Side-chain chemistry of a minibinder against a bacterial acyl-CoA thioester hydrolase

This site on a bacterial acyl-CoA thioester hydrolase asks a binder to satisfy the backbone hydrogen bonds of an exposed strand while covering a surface where hydrophobic and acidic side chains lie close together. All structures and binding outcomes described here are computed, not measured.

Target sequence: MHTLPIQLRFNDIDTMGHVNNAVIMEFFDLGKARFFHECGFDTDMEDFTVMVVHVEVDFRGQIHLYDNVSVETAVERVGNKSLHLFQRVVKADGTLCAECRTVMSGYSRSAGTSAAIPDAVRALLTA

Starting binder: DDDDDDYDDDALPELFFEVSLKFRDYSFSFTFHYRHDGNTYTVKFHASGNPLFTSFFYRAFKRALRRFTEFLDRLN

Predicted starting complex, target first:
């Protein structure tokens, strides 16, 4: 699995003393973006990109300011037009904080519609 | 994993909250299922139609999640 260490910020902590679950969603999105970048899938510079169409999140544990946390990202499968991802937010001690399953649809900017995942992109995501 | 407390399943959510919208060829729904076992929260988002608009609905989902979380915190 791809792993991204997260730099927690003071403002990530709510008045209840832990990271707000909406902020945890931003960790998952950053994990996706970093994974795509590191595998060579350039979502900003190409006509083809992927868009979130489905998310399921289980929040299992709280995160506090001085915790060391990471986002783990894996490809579960690549369909014709769909990309299926599994992610976790974990503490350095192995504590599971959240799990996320995401479905993303391929999209062509020039066509303005959903698009099949190109073979070149499929190869990058499954290398 | 330990089945001593196996009654804690999907059949008995303490809180269920769902929002859905259809407009022309677009639809989305998001659902908040709160379960009373270990403060575990399950949330779902689904959208259909042109994927360009799913990013807009996904941002709306994240905003709703923040309010839902704030609501749950006040119950404690």
């Amino acid at each position: 699995m791809h792993t991204l260490p997260i730099q927690l910020r003071f403002n990530d902590i709510d008045t209840m003393g832990h990271v707000n679950n909406a902020v945890i969603m931003e960790f998952f999105d950053l994990g996706k973006a970093r994974f795509f970048h590191e595998c060579g899938f350039d979502t900003d510079m190409e006509d083809f990109t992927v868009m979130v169409v489905h998310v399921e999140v289980d929040f299992r544990g709280q995160i506090h300011l001085y915790d060391n946390v990471s986002v783990e990202t894996a490809v579960e499968r690549v369909g014709n037009k769909s990309l299926h991802l599994f992610q976790r937010v974990v503490k350095a001690d192995g504590t599971l904080c959240a799990e996320c399953r995401t479905v993303m649809s391929g999209y062509s900017r020039s066509a303005g519609t959903s698009a099949a995942i190109p073979d070149a992109v499929r190869a990058l995501l499954t290398a | 994993d330990d089945d001593d407390d196996d009654y804690d399943d999907d059949a008995l959510p303490e809180l269920f909250f769902e929002v859905s919208l259809k407009f022309r060829d677009y639809s989305f729904s998001f659902t908040f299922h709160y379960r009373h076992d270990g403060n575990t929260y399950t949330v779902k988002f689904h959208a259909s139609g042109n994927p360009l608009f799913t990013s807009f609905f996904y941002r709306a989902f994240k905003r709703a999640l923040r309010r839902f979380t704030e609501f749950l915190d006040r119950l404690n």

The 76-residue binder pairs its third strand with target V53 to F59 and lays its second helix alongside. Each trial modifies the template, the best design so far. Target residues are labelled as such; all others are the binder's.

1. T40W+P51F alters a strand threonine that grazes target F59 and R60, and a helix proline resting on target M51, S105, Y107 and S114. Against the template, predicted binding is far weaker. No reliable complex emerges, possibly because one or both aromatic rings lack room, and neither is kept.

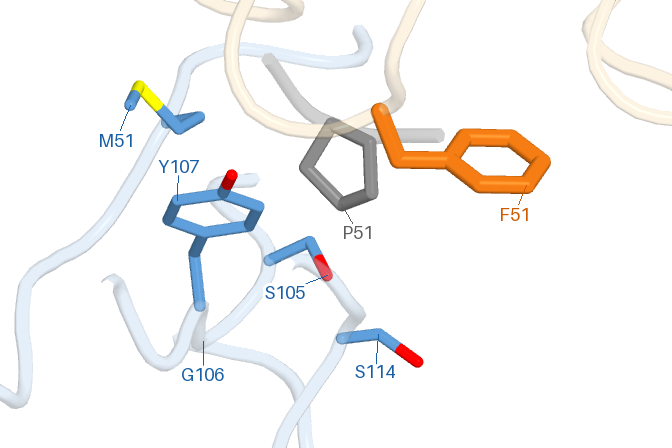
P51F overlaid on the template's pose, with the old side chain gray, the new one orange, and target M51, S105, Y107 and S114 blue. In every panel, a dashed line is a polar contact in that particular model; the text follows the consensus of the predictions, so the two can differ.

2. T54Y+T69Q replaces two helix threonines, the first hydrogen-bonded to the backbone of target V52, the second touching target N21. The pair seems to help predicted binding and enters the template. Y54 lies against target M51 and V53, and Q69 reaches target N20. Longer side chains may cover enough surface to offset the hydrogen bonds lost at position 54 and between N50 and target G112, though neither replacement is isolated.

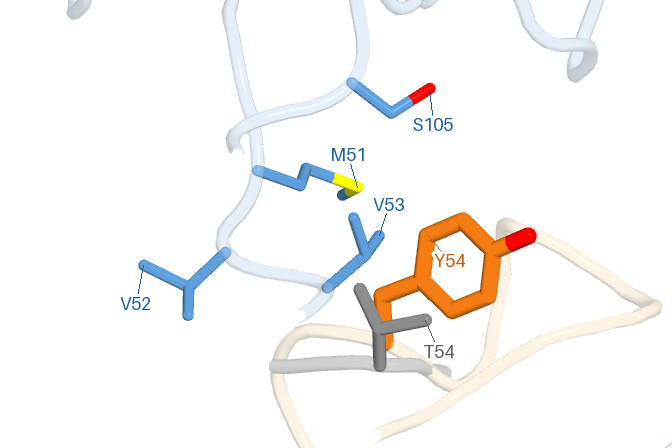
T54Y with target M51, V52, V53 and S105.

3. K44T+P51A shortens a strand lysine lying against target E56 and the proline, now touching target Y107 and T113. With these replacements, the binder is expected to bind far less tightly, so the template stands. Its placement becomes uncertain; the loss of either the rigid proline ring or a complementary positive charge could be responsible.

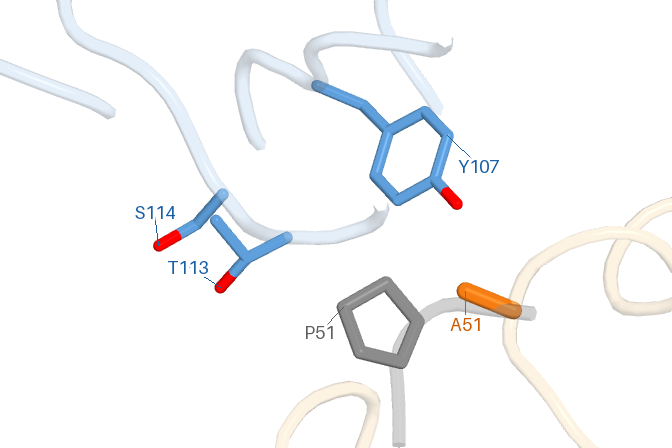
P51A with target Y107, T113 and S114.

4. S55D+L72V changes a helix serine that only brushes target M51 and a leucine with no lasting target contact. Versus the template, the variant is predicted to bind better, and both replacements are carried forward. Neither gains a contact. Elsewhere, K62 meets target M25, and Q69 takes over from Y41 against target N21, but these shifts do not clearly explain the gain.

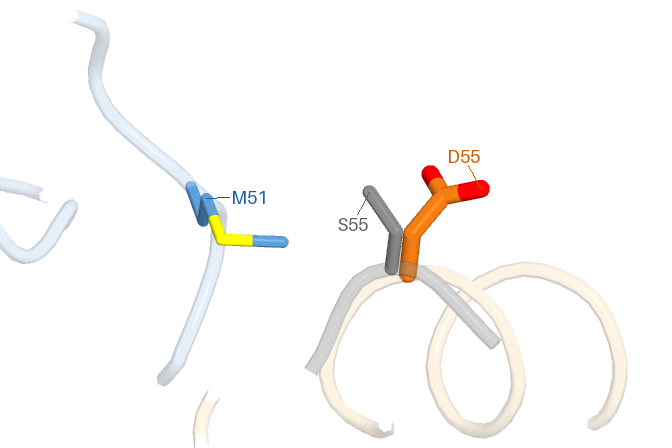
S55D with target M51.

5. Y54I+L65M exchanges the tyrosine on target M51 and V53, and a helix leucine on target N21, A22 and M25. The prediction is essentially no change in binding, and the template is retained. Both new residues keep those partners, I54 adding target Y107 and M65 target F59. These positions appear to accept some hydrophobic variation, although opposing effects could be cancelling.

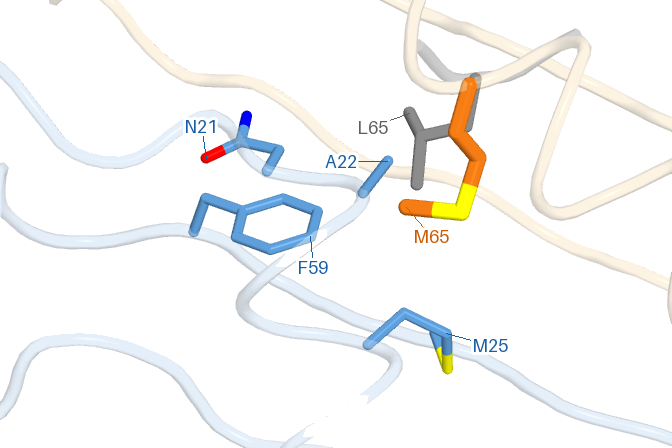
L65M with target N21, A22, M25 and F59.

6. T42S+K44T trims two strand residues, one hydrogen-bonded to target D58 and the other lying against target E56. Relative to the template, computed binding is far weaker, and the pair is dropped. Both new residues merely skim the target strand. Serine retains a hydroxyl, so threonine's methyl may help orient the bond, while T44 lacks lysine's reach and charge.

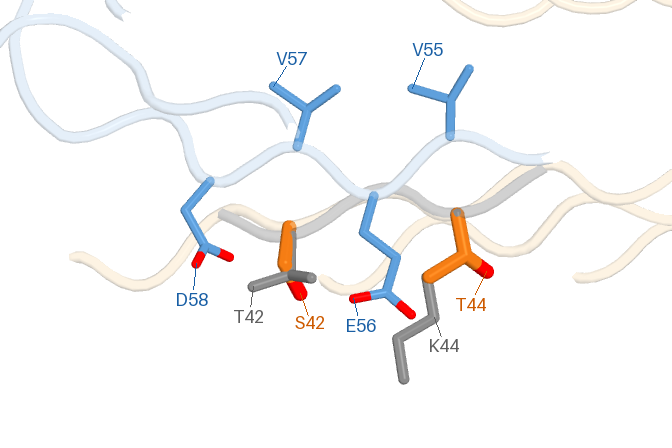
T42S+K44T with target V55, E56, V57 and D58.

7. D73I+N76T replaces a helix aspartate that touches target M16, hydrogen-bonds to target H18 and sits near the like-charged target D14, along with a terminal asparagine lacking steady contacts. The pair seems to hurt predicted binding and is set aside. I73 keeps only target M16, and T76 finds no partner. The lost hydrogen bond may outweigh the relief from repulsion.

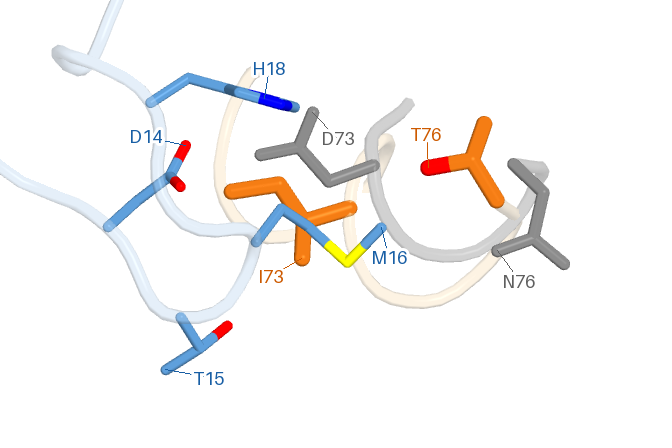
D73I+N76T with target D14, T15, M16 and H18.

8. H46V+P51T removes a strand histidine hydrogen-bonded to target H54 and the proline on target Y107 and T113. With this pair, the binder is expected to bind less tightly, leaving the template unchanged. V46 touches target H54 without a hydrogen bond, and T51 retains only target Y107. Either loss could account for the decline.

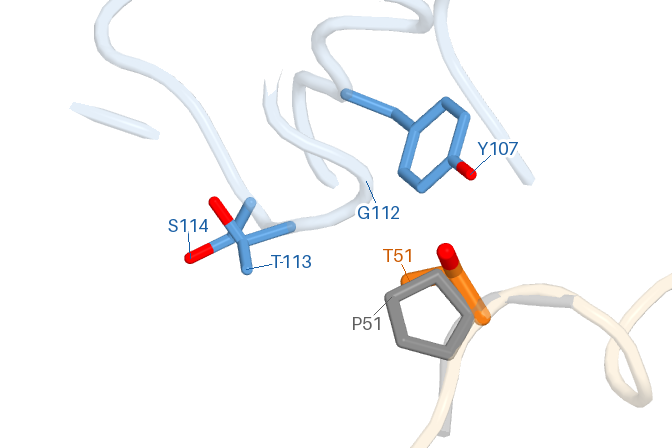
P51T with target Y107, G112, T113 and S114.

9. L52H+L65W changes two helix leucines, one scarcely reaching target Y107, the other seated on target N21, A22 and M25. Versus the template, the variant is modelled to bind far worse and is discarded. It has no dependable bound arrangement. Tryptophan may be too bulky where flexible methionine fits, although H52 could also contribute.

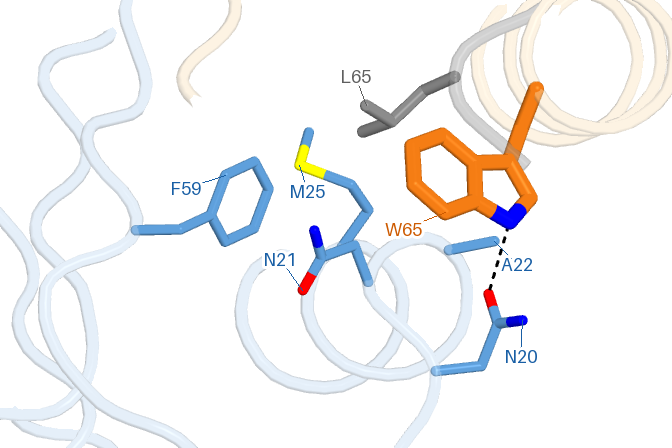
L65W with target N20, N21, A22, M25 and F59.

10. V43W+Y58V enlarges a strand valine facing target V57 and F59, and shrinks a helix tyrosine that contacts target M25 and V52 and hydrogen-bonds to target D29. The predicted result is a far worse binder, which is not adopted. No convincing complex forms, plausibly because tryptophan crowds the paired strands or valine cannot span the space that tyrosine fills.

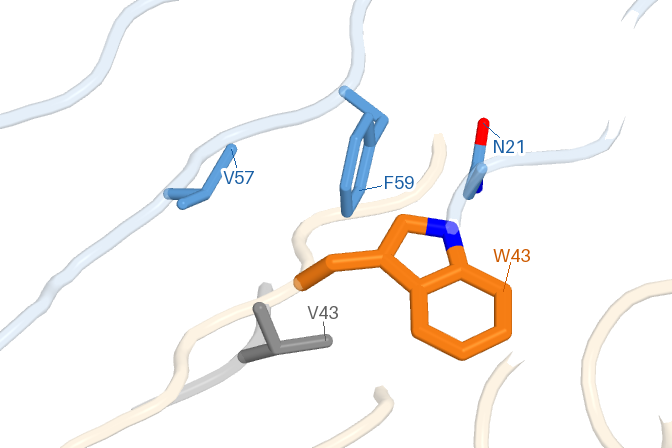
V43W overlaid on the template's pose, with target V57 and F59.

11. D9E+H46D lengthens a first-helix aspartate with no stable target contact and replaces the histidine bonded to target H54. Against the template, predicted binding is far weaker, and neither replacement stays. The binder cannot be placed reliably. D46 is the likelier cause, since it brings negative charge toward a strand already bearing target E56 and D58.

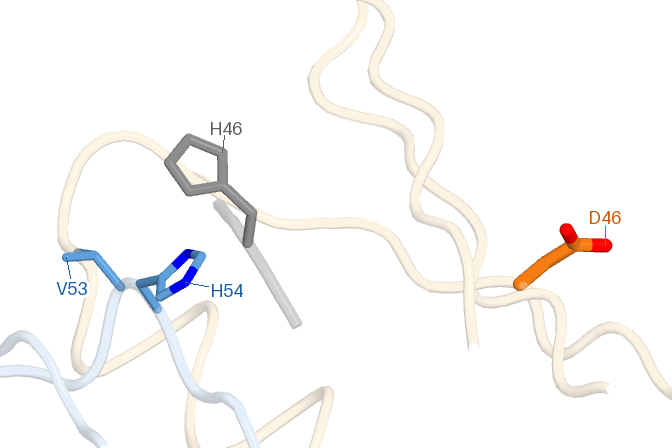
H46D overlaid on the template's pose, with target V53 and H54.

12. K44W+Q69K replaces the lysine beside target E56 and the glutamine, which now touches target N20 and hydrogen-bonds to target N21. The combination appears to hurt modelled binding, so the template holds. W44 covers target H54 and E56, while K69 only brushes target N21. The added ring contact probably cannot repay the lost hydrogen bond and the charge removed from position 44.

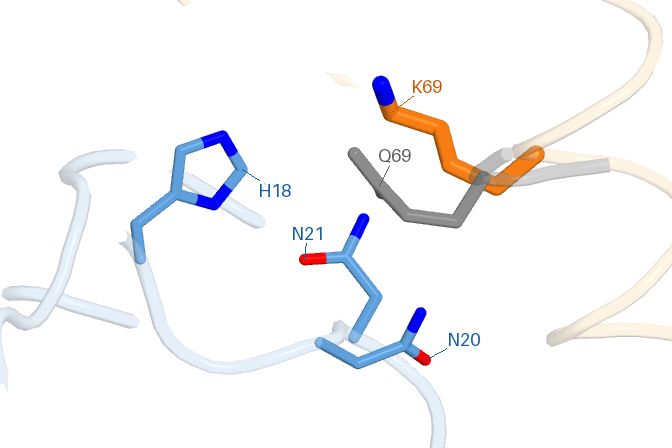
Q69K with target H18, N20 and N21.

13. Y41H+K44E changes a strand tyrosine that meets target F59 through both packing and backbone pairing, and reverses the charge facing target E56. With both, the binder is expected to bind far less tightly, and they are left behind. H41 preserves the tyrosine's contacts, but E44 leaves target E56 and bonds to target H54, which loses its bond to H46. Repulsion between the glutamates is a plausible cause.

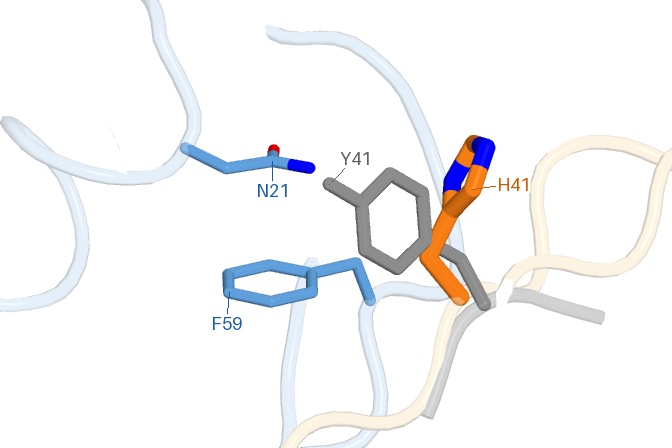
Y41H with target N21 and F59.

14. V43A+D73E shrinks the valine on target V57 and F59 and extends the aspartate beside target D14, M16 and H18. Versus the template, this design is predicted to bind better and takes its place. A43 keeps the backbone bond to target V57 but gives up its packing, while E73 retains the aspartate's contacts. L65 shifts from target M25 to target F59, and Q69 adds a bond to the backbone of target N21. Alanine may let the helix settle differently, though its share cannot be separated from glutamate's.

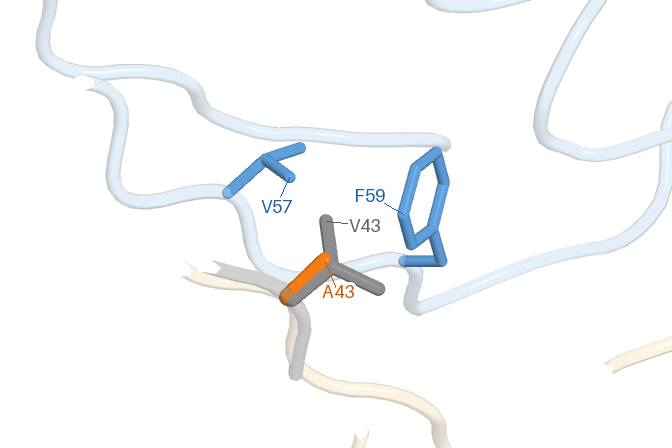
V43A with target V57 and F59.

15. H46D+F71Y replaces the histidine bonded to target H54 and a helix phenylalanine with no persistent target contact. The prediction is a far worse binder, and the template remains. No trustworthy bound structure results, consistent with an acid at position 46 being unwelcome near the acidic target strand.

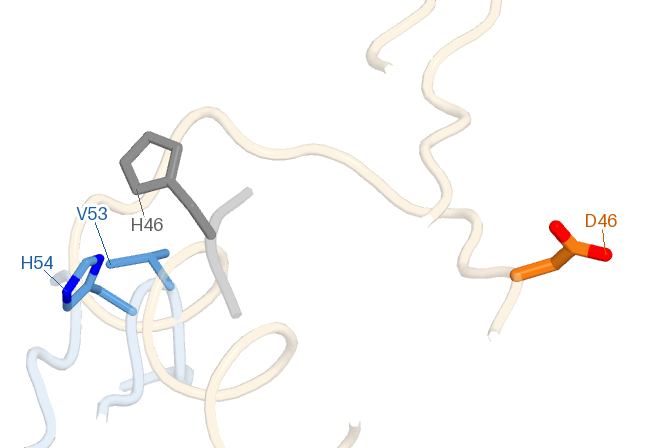
H46D superposed on the template's pose, beside target V53 and H54.

16. T42S+H46D alters the strand residues hydrogen-bonded to target D58 and H54, respectively. Compared with the template, predicted binding is far weaker, and the pair is rejected. The binding mode is unresolved. H46D gives this outcome with three different companions, which implicates the aspartate without clearing S42.

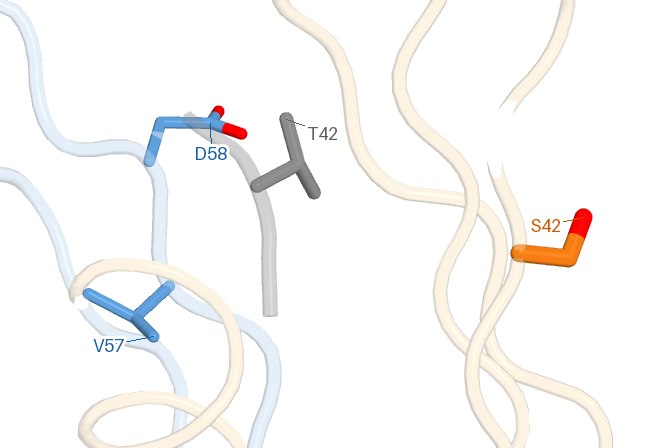
T42S overlaid on the template's pose, with target V57 and D58.

The best design is that of trial 14, which carries V43A+T54Y+S55D+Q69's parent replacement T69Q+L72V+D73E. It is predicted to bind far better than the starting binder, with a confidently modelled interface.

Final binder: DDDDDDYDDDALPELFFEVSLKFRDYSFSFTFHYRHDGNTYTAKFHASGNPLFYDFFYRAFKRALRRFQEFVERLN

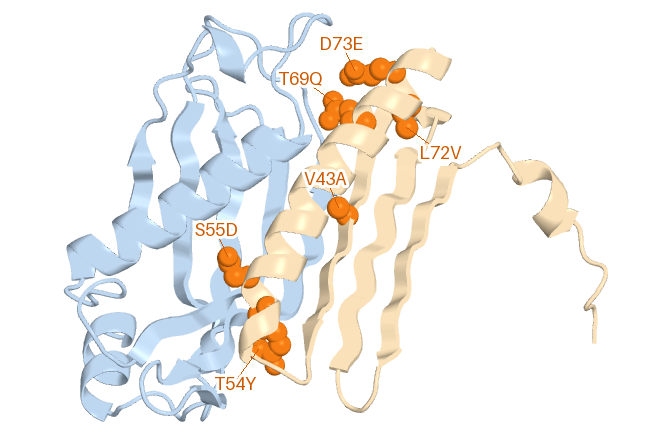
The final complex, with the target pale blue, the binder pale orange, and side chains that differ from the start as orange spheres.

The predictions favor a binder strand whose backbone pairs at positions 41, 43, 45 and 47 with target F59, V57, V55 and V53. Its T42, K44 and H46 offer a hydroxyl, a positive charge and an imidazole to target D58, E56 and H54, while position 43 stays small and F45 supplies hydrophobic packing.

Along the helix, they favor proline at 51, hydrophobic surface at 54, tyrosine at 58 and a medium-sized nonpolar residue at 65. K62 forms salt bridges with target E26 and D29, while glutamine at 69 and an acid at 73 hydrogen-bond to target N21 and H18. Because all replacements come in pairs, these individual preferences are inferences, and F45 and K62 are untested. On that evidence, the predictions disfavor acids at 44 or 46, tryptophan at 43 or 65, and the loss of K44 or P51.